# A nanobody at the helical face of BPUM_0734

A phenylalanine projects from a helix of the UPF0435 protein BPUM_0734 of Bacillus pumilus, its aromatic ring set among aliphatic and charged side chains. This surface was the target for a series of nanobody mutants, each made from and compared with the best design so far, called the reference.

Target sequence: MSEQKAAEVNQLIEDISQKLNMLNIGVIKAEDFSPDKYEDIEFLHQMVMKKSSFSPSEMQAIASELKNLRK

Starting nanobody: AVQLQASGGGFVQPGGSLRLSCAASGFTDDIYGIGWFRQAPGKEREFVSYIRWFDGKTYYADSVKGRFTISRDNSKNTVYLQMNSLRAEDTATYYCAKSGSFLPSRDPSSFGYWGQGTQVTVSS

The predicted pose of the binder on its target:
């Protein structure tokens, strides 16, 4: 994956971390994923940015999905 | 309490059609997906179809592509499985299930809530 794509994916993860106030996912990086998982990360980002609020169970599900997508 | 109720099964001739419904209730968020699985006697549960709730994206097992269509009614929290061109090998108990994830999954172990099954029998 190109350096530009990796930087884009890192920004998507940072956006999710900031909006959900989840410091424990802010250490996850694009290199932790196979490139075929980037589409799922992009969907997670789109969904998180579109929603106005999240329950604790929704936040936990998002964090778990990101962690489970890693290599 | 989370509840899933599958209905619409029955007896049908090969080439016929049936429409299954899965009514879902007791959910407090909208991050999930609903899947259909089926199980014939003596076999493991087999993935049939899945719909991602957030955006409605659909997924199908290769064995049913082009014949089955999954859809939803957001106002009723209901998912439908339209089954056309039914074959004898489609005979099974059909289950709907809810995942705790908005990413697609074909693995039954990824689903935390299951409805009671509805029997579909395809026989001449």
């Amino acid at each position: 994956m190109s350096e530009q794509k990796a930087a884009e994916v890192n920004q998507l993860i940072e956006d999710i971390s900031q909006k959900l106030n989840m410091l424990n996912i802010g250490v996850i990086k694009a290199e932790d994923f196979s490139p075929d998982k980037y589409e799922d990360i992009e969907f997670l980002h789109q969904m998180v940015m579109k929603k106005s609020s999240f329950s604790p169970s929704e936040m936990q599900a998002i964090a778990s999905e990101l962690k489970n997508l890693r290599k | 309490a989370v509840q899933l109720q599958a209905s619409g099964g029955g007896f049908v001739q090969p080439g016929g059609s049936l429409r299954l419904s899965c009514a879902a209730s007791g959910f407090t968020d909208d991050i999930y997906g609903i899947g259909w699985f089926r199980q014939a006697p003596g076999k493991e549960r087999e993935f049939v179809s899945y719909i991602r709730w957030f955006d409605g994206k659909t997924y199908y097992a290769d064995s049913v592509k082009g014949r089955f269509t999954i859809s939803r009614d957001n106002s009723k929290n209901t998912v439908y499985l339209q089954m056309n061109s039914l074959r004898a090998e489609d005979t099974a108990t059909y289950y709907c299930a809810k995942s705790g994830s908005f990413l697609p999954s074909r693995d039954p172990s990824s689903f935390g809530y299951w409805g009671q099954g509805t029997q579909v029998t395809v026989s001449s």

All structures and binding outcomes were computed, and none was measured. Numbering runs sequentially along each chain rather than by an antibody scheme, and all mutations were in the nanobody.

## CDR3 and the helical face

The first mutant, S101R+F102I+R106D, altered CDR3, the third binding loop. The old residues had no assignable contacts, because the starting nanobody could not be placed reliably on the target. On this prediction, the mutations made binding far stronger, and the mutant became the reference.

R101 formed a salt bridge with target E65. I102 lay against target M47, A61, I62 and E65, with a backbone hydrogen bond to that same glutamate, while D106 found no lasting partner. A charge pair beside a hydrophobic contact plausibly anchored the loop, although this comparison alone could not divide the credit.

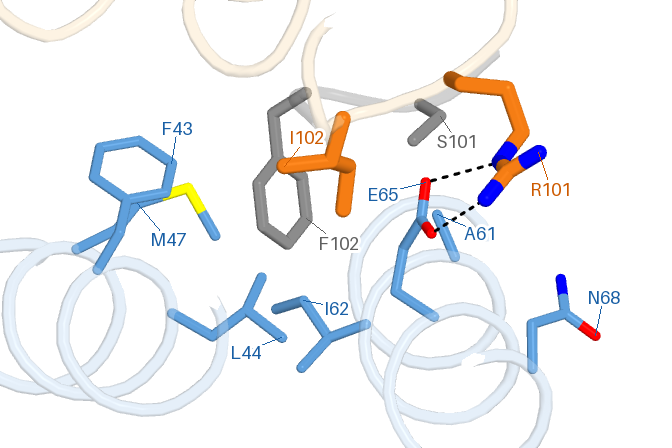
F102I and S101R near target M47, A61, I62 and E65, with old side chains in gray, new ones in orange and target residues in blue. In every panel, a dashed line is a polar contact in that particular model; some don't hold up in repeat predictions, and the text doesn't count them.

## CDR2 at target F43

D55M replaced an aspartate that rested against target F43. With this mutation, the target was expected to be held far more weakly. M55 reached target F43, Q46, M47 and K50, but nanobody F54 left target F43, and nanobody L103 lost its backbone hydrogen bond to target E65. The longer side chain may have gained its contacts by displacing more useful ones.

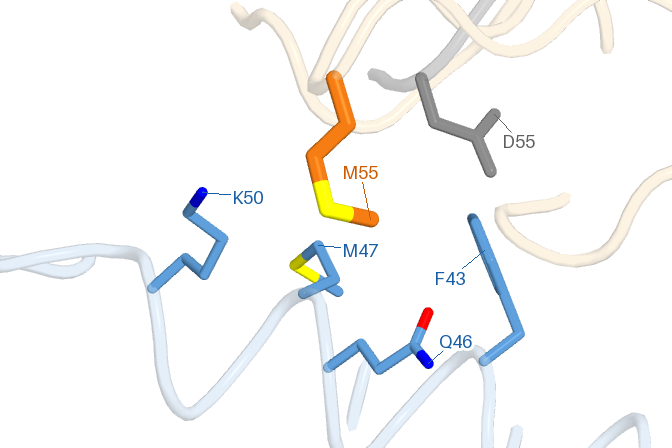
D55M beside target F43, Q46, M47 and K50.

R52L changed another neighbor of target F43. Applied to the reference, it was predicted to disfavor binding. Leucine still met the ring, but in CDR1, D30 lost its salt bridge to target K51 and I31 parted from target M47 and K51. Arginine may have helped set the alignment of the adjacent loop.

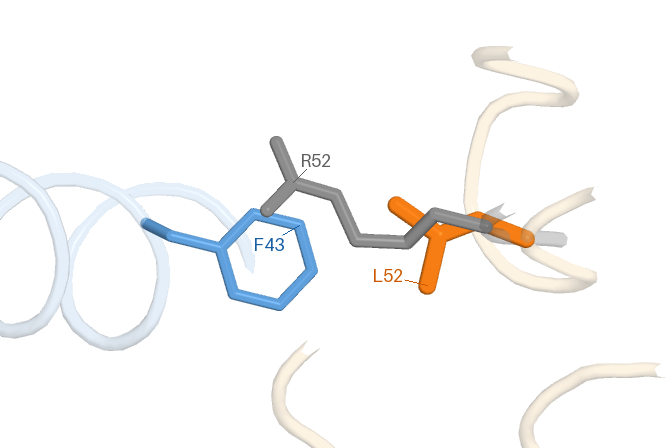
R52L beside target F43.

## Polar positions in CDR3 and CDR1

R101N removed the arginine paired with target E65. The predicted outcome was a loss of affinity. Asparagine only grazed the glutamate, and nanobody I31 lost contact with target M47, K51 and E58. A short, neutral amide apparently could not substitute for a long, positive side chain.

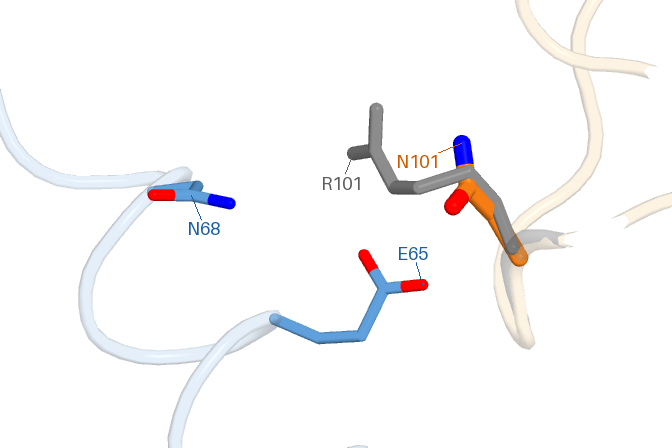
R101N beside target E65 and N68.

S110D altered a CDR3 serine that had no persistent contact with the target. The computed verdict was slightly better, and the mutation was carried forward. Aspartate made no lasting contact either, so the interface offered no direct explanation.

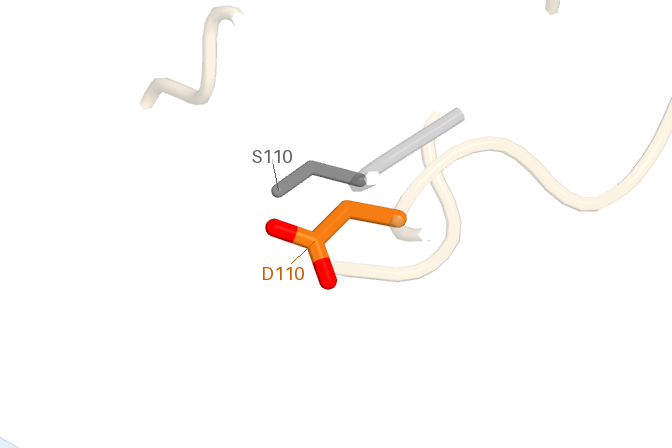
S110D, with no target residue near enough to be drawn.

D29S changed a CDR1 aspartate that brushed target E58. Here the modelled binding improved, and S29 joined the reference. Serine settled against the glutamate and formed a hydrogen bond with it. Exchanging a repelling charge for a hydroxyl donor probably explained the gain, even though nanobody D30 now lay close to the same acid.

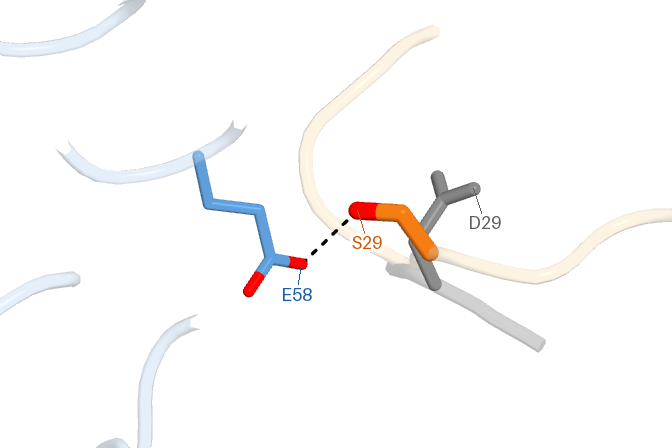
D29S beside target E58.

## Hydrophobic side chains around target L69 and A61

L103M replaced a leucine that touched target D40, L44, E65 and L69. The prediction was for weaker binding. Methionine kept the backbone hydrogen bond to target E65 but lost L69, and nanobody R101 fitted less closely against the glutamate. The branched tip of leucine seemed to suit this surface better than a flexible, linear chain.

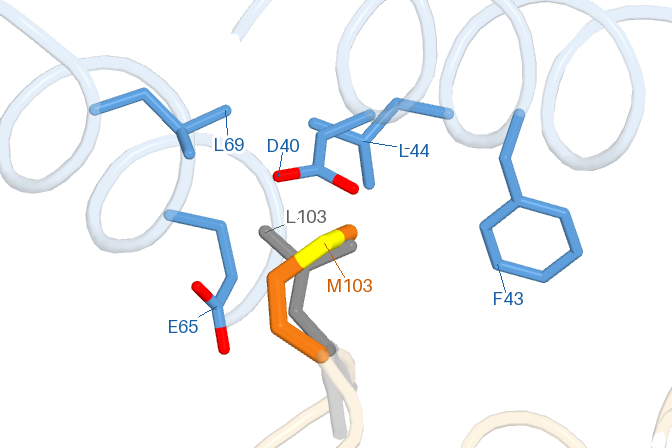
L103M among target D40, F43, L44, E65 and L69.

Y32L exchanged a CDR1 tyrosine that skimmed target S57 and A61. The target was expected to be held slightly more tightly, and the mutation was kept. Leucine itself only grazed target A61, but nanobody D30 now lay against target K51 and I31 against target I62, while L103 lost target L44. The small benefit may have come from the way neighboring residues settled.

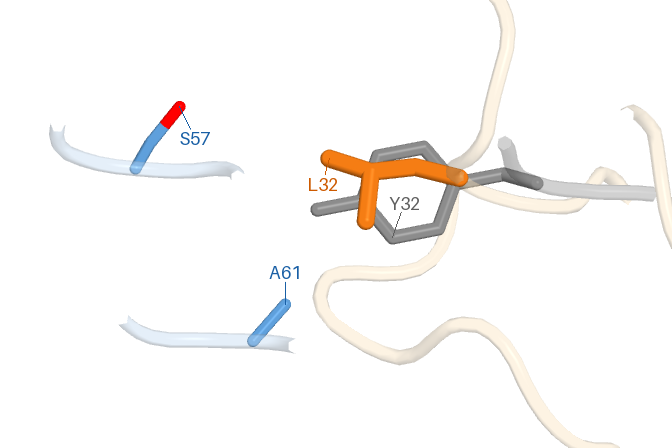
Y32L beside target S57 and A61.

## The position opposite target E65

R101Y put an aromatic ring in place of the arginine that bridged to target E65. Applied to the reference, it strongly disfavored binding in the model. Tyrosine lay against target S64 and E65, but the salt bridge was gone. Surface contact was evidently a poor exchange for complementary charge.

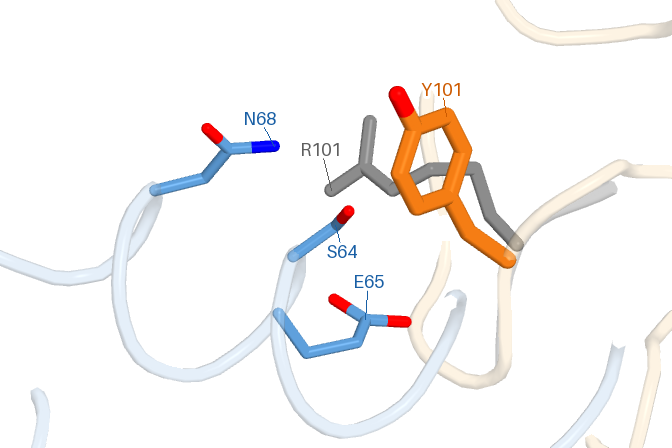
R101Y beside target S64, E65 and N68.

R101G removed the same salt-bridging side chain altogether. The predicted outcome was a large loss of affinity. Glycine made only glancing contact with target A61 and E65, and CDR1 loosened at target K51 and I62. Asparagine, tyrosine and glycine differ greatly in size, so their shared lack of positive charge was the likeliest common cause.

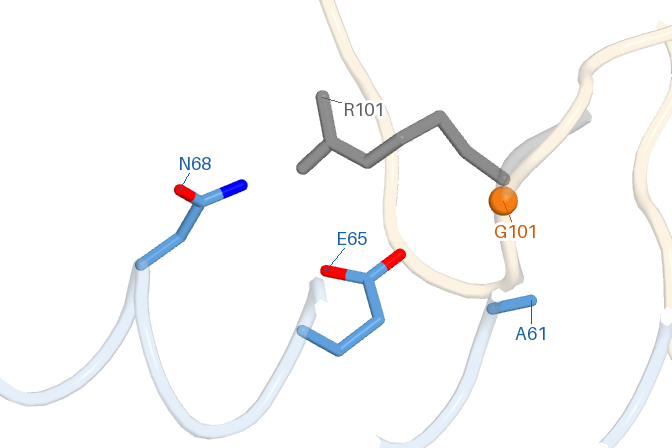
R101G beside target A61, E65 and N68.

## The periphery and the patch around target M47

I34M+T58A+D107S changed one residue in each loop, none in sustained contact with the target. The computed verdict was essentially no difference, and the reference stood. The new residues also stayed clear of the target. Nanobody S29 lost its hydrogen bond to target E58 and I31 its contact with target M47, while D30 shifted toward target E58, suggesting that CDR1 tolerated some rearrangement.

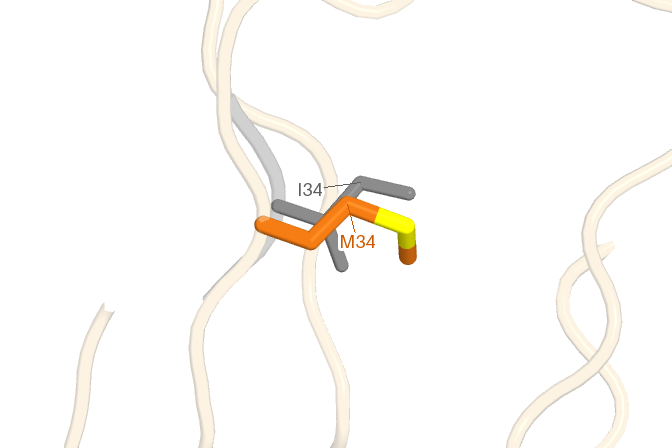
I34M, with no target residue near enough to be drawn.

S99T+R101S+I102F combined a change at a noncontacting serine with the return of two starting residues. R101 had paired with target E65, and I102 had touched target L44, M47, A61, I62 and E65. For this mutant, predicted binding became far worse. The nanobody could no longer be placed reliably, probably because CDR3 had lost its anchor, though the three effects were not separable.

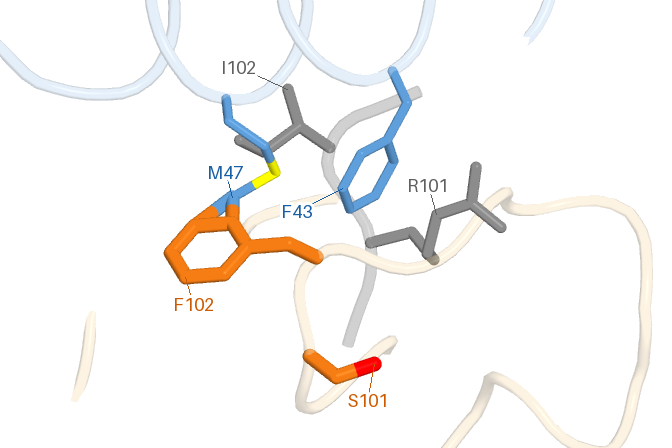
I102F and R101S near target F43 and M47, with the old nanobody laid onto the new pose.

I31V shortened a CDR1 isoleucine that met target M47, K51, E58 and I62. On this prediction, binding was about the same, and I31 was retained. Valine lost target I62 but kept the other partners, so a smaller branched side chain appeared sufficient.

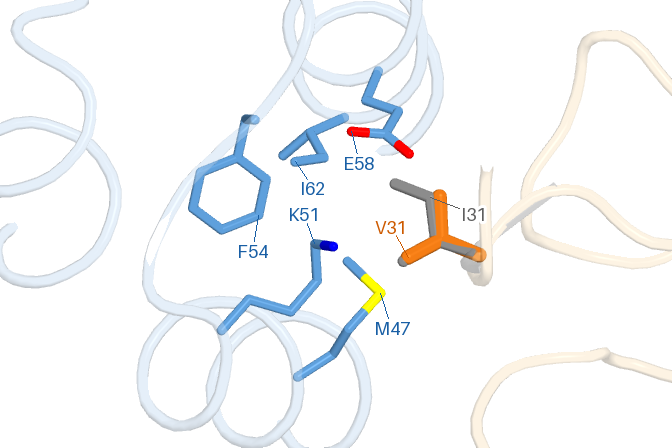
I31V among target M47, K51, F54, E58 and I62.

I102F, on its own, replaced the isoleucine nestled among target L44, M47, A61, I62 and E65. With this mutation, the target was expected to be held far more weakly. No dependable binding arrangement emerged, even with R101 present. Both residues are hydrophobic, so the patch probably selected for shape, admitting a compact branched chain more readily than a broad, rigid ring.

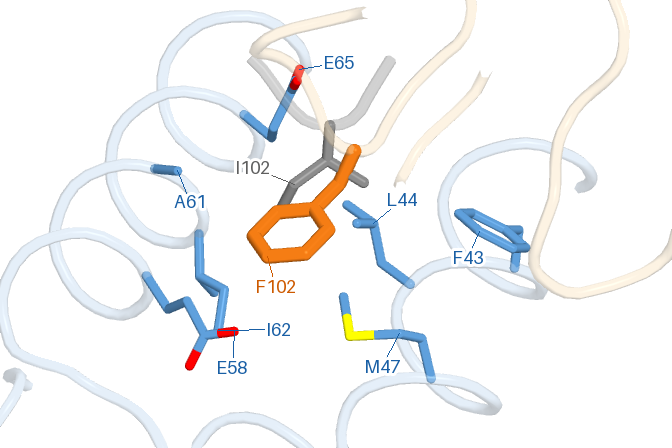
I102F among target L44, M47, A61, I62 and E65.

## Loop positions near target A61 and beyond

L32I moved the branch point of a side chain in light contact with target A61. Applied to the reference, it was predicted to disfavor binding. Isoleucine touched the alanine just as lightly, but nanobody D30 no longer fitted closely against target K51. That contact had appeared when leucine replaced tyrosine, hinting that leucine supported the loop best, although other mutants lost it without apparent cost.

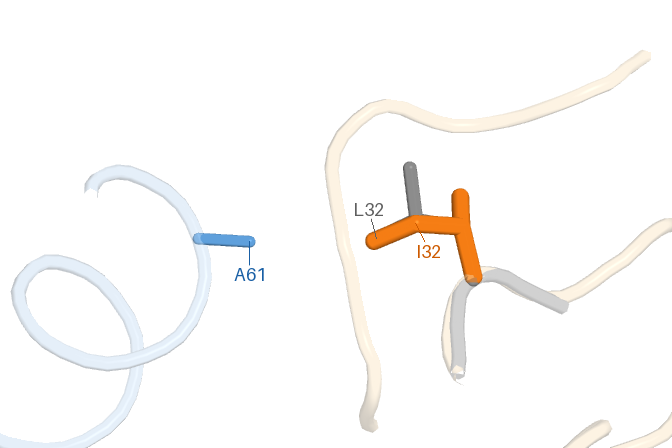
L32I beside target A61.

T58A+P104Y+P108E replaced a CDR2 threonine and two CDR3 prolines, all without stable target contacts. The predicted outcome was a loss of affinity. The new side chains found no partners, while nanobody S29 lost its hydrogen bond to target E58 and D30 its salt bridge to target K51. The prolines may have braced CDR3, but no mutation here was tested alone.

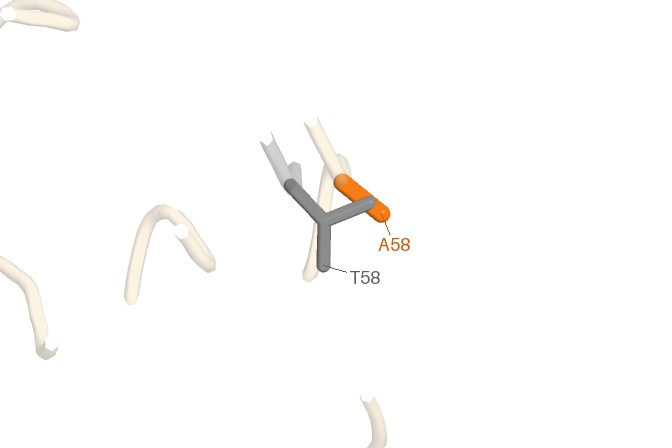
T58A, with no target residue near enough to be drawn.

G100K added a long, charged side chain where glycine had just reached target A61. The computed verdict was worse. Lysine made no lasting contact, nanobody D55 left target F43, and CDR1 loosened at target K51 and I62. The small size or backbone freedom of glycine may have helped the loops seat together.

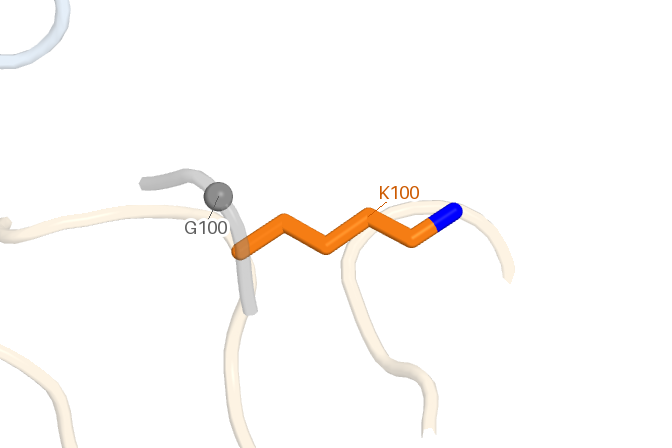
G100K, with no target residue near enough to be drawn.

## CDR2 along target F43, M47 and K50

F54M replaced the nanobody phenylalanine that lay against target F43, M47, K50 and K51. Here the modelled binding became far worse. Methionine kept the other partners but lost target F43, which suggested that contact between the two aromatic rings mattered.

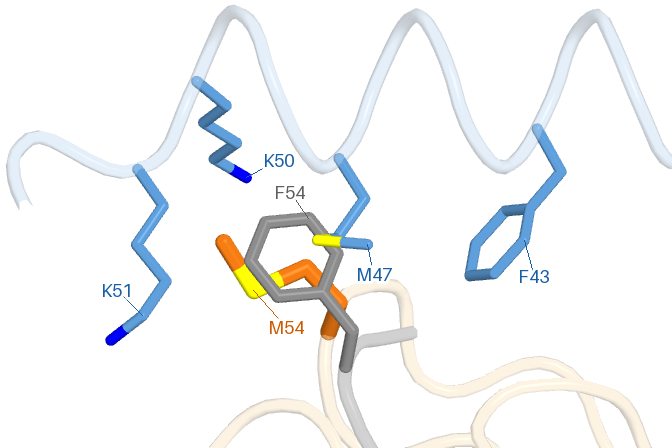
F54M beside target F43, M47, K50 and K51.

R52I+F54W+D55A changed the whole CDR2 cluster that touched target F43. On this prediction, the combination made binding far weaker. I52 and W54 still met the ring, but tryptophan traded target K51 for Q46, and A55 had no stable contact. The larger indole may have fitted poorly, yet it could not be blamed alone, since single changes at nanobody positions 52 and 55 had also been unfavorable.

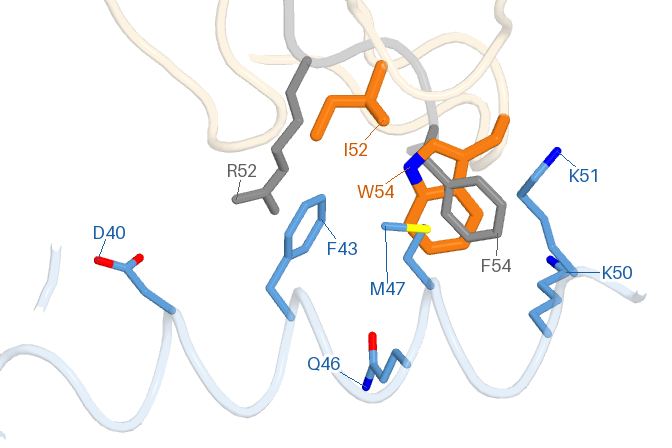
F54W and R52I among target F43, Q46, M47, K50 and K51.

## The assembled interface

The best design carried D29S+Y32L+S101R+F102I+R106D+S110D. It was predicted to bind far better than the starting nanobody, with moderate confidence in the modelled interface.

Final nanobody: AVQLQASGGGFVQPGGSLRLSCAASGFTSDILGIGWFRQAPGKEREFVSYIRWFDGKTYYADSVKGRFTISRDNSKNTVYLQMNSLRAEDTATYYCAKSGRILPSDDPSDFGYWGQGTQVTVSS

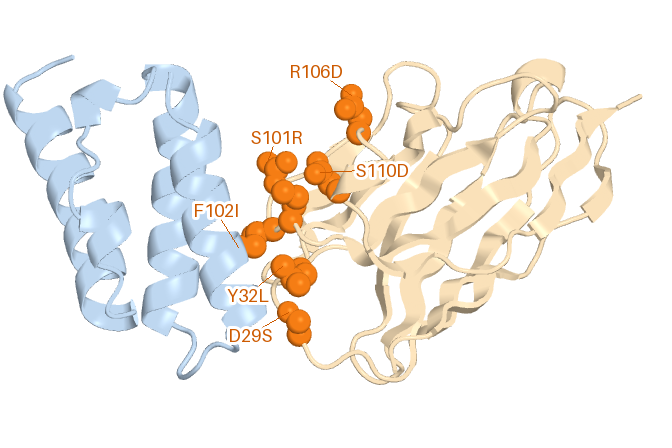
The final complex, with the target in pale blue, the nanobody in pale orange and the side chains that differ from the start as orange spheres.

The predictions favored a binder whose CDR3 gripped target E65 through a salt bridge from R101 and backbone hydrogen bonds from I102 and L103. Position 102 called for a compact aliphatic side chain against target L44, M47, A61 and I62, and position 103 for a leucine reaching target L69. In CDR2, they favored phenylalanine at 54, with R52 and D55, around target F43. In CDR1, they favored a small hydrogen-bond donor at 29 facing target E58, isoleucine or valine at 31 and, modestly, leucine at 32, with D30 paired to target K51.

The changes to avoid, on these predictions, were a neutral residue at 101, phenylalanine at 102, an acid at 29, lysine at 100, leucine at 52, isoleucine at 32, and methionine at 54, 55 or 103. In the models, matched charge and shape counted for more than added contact.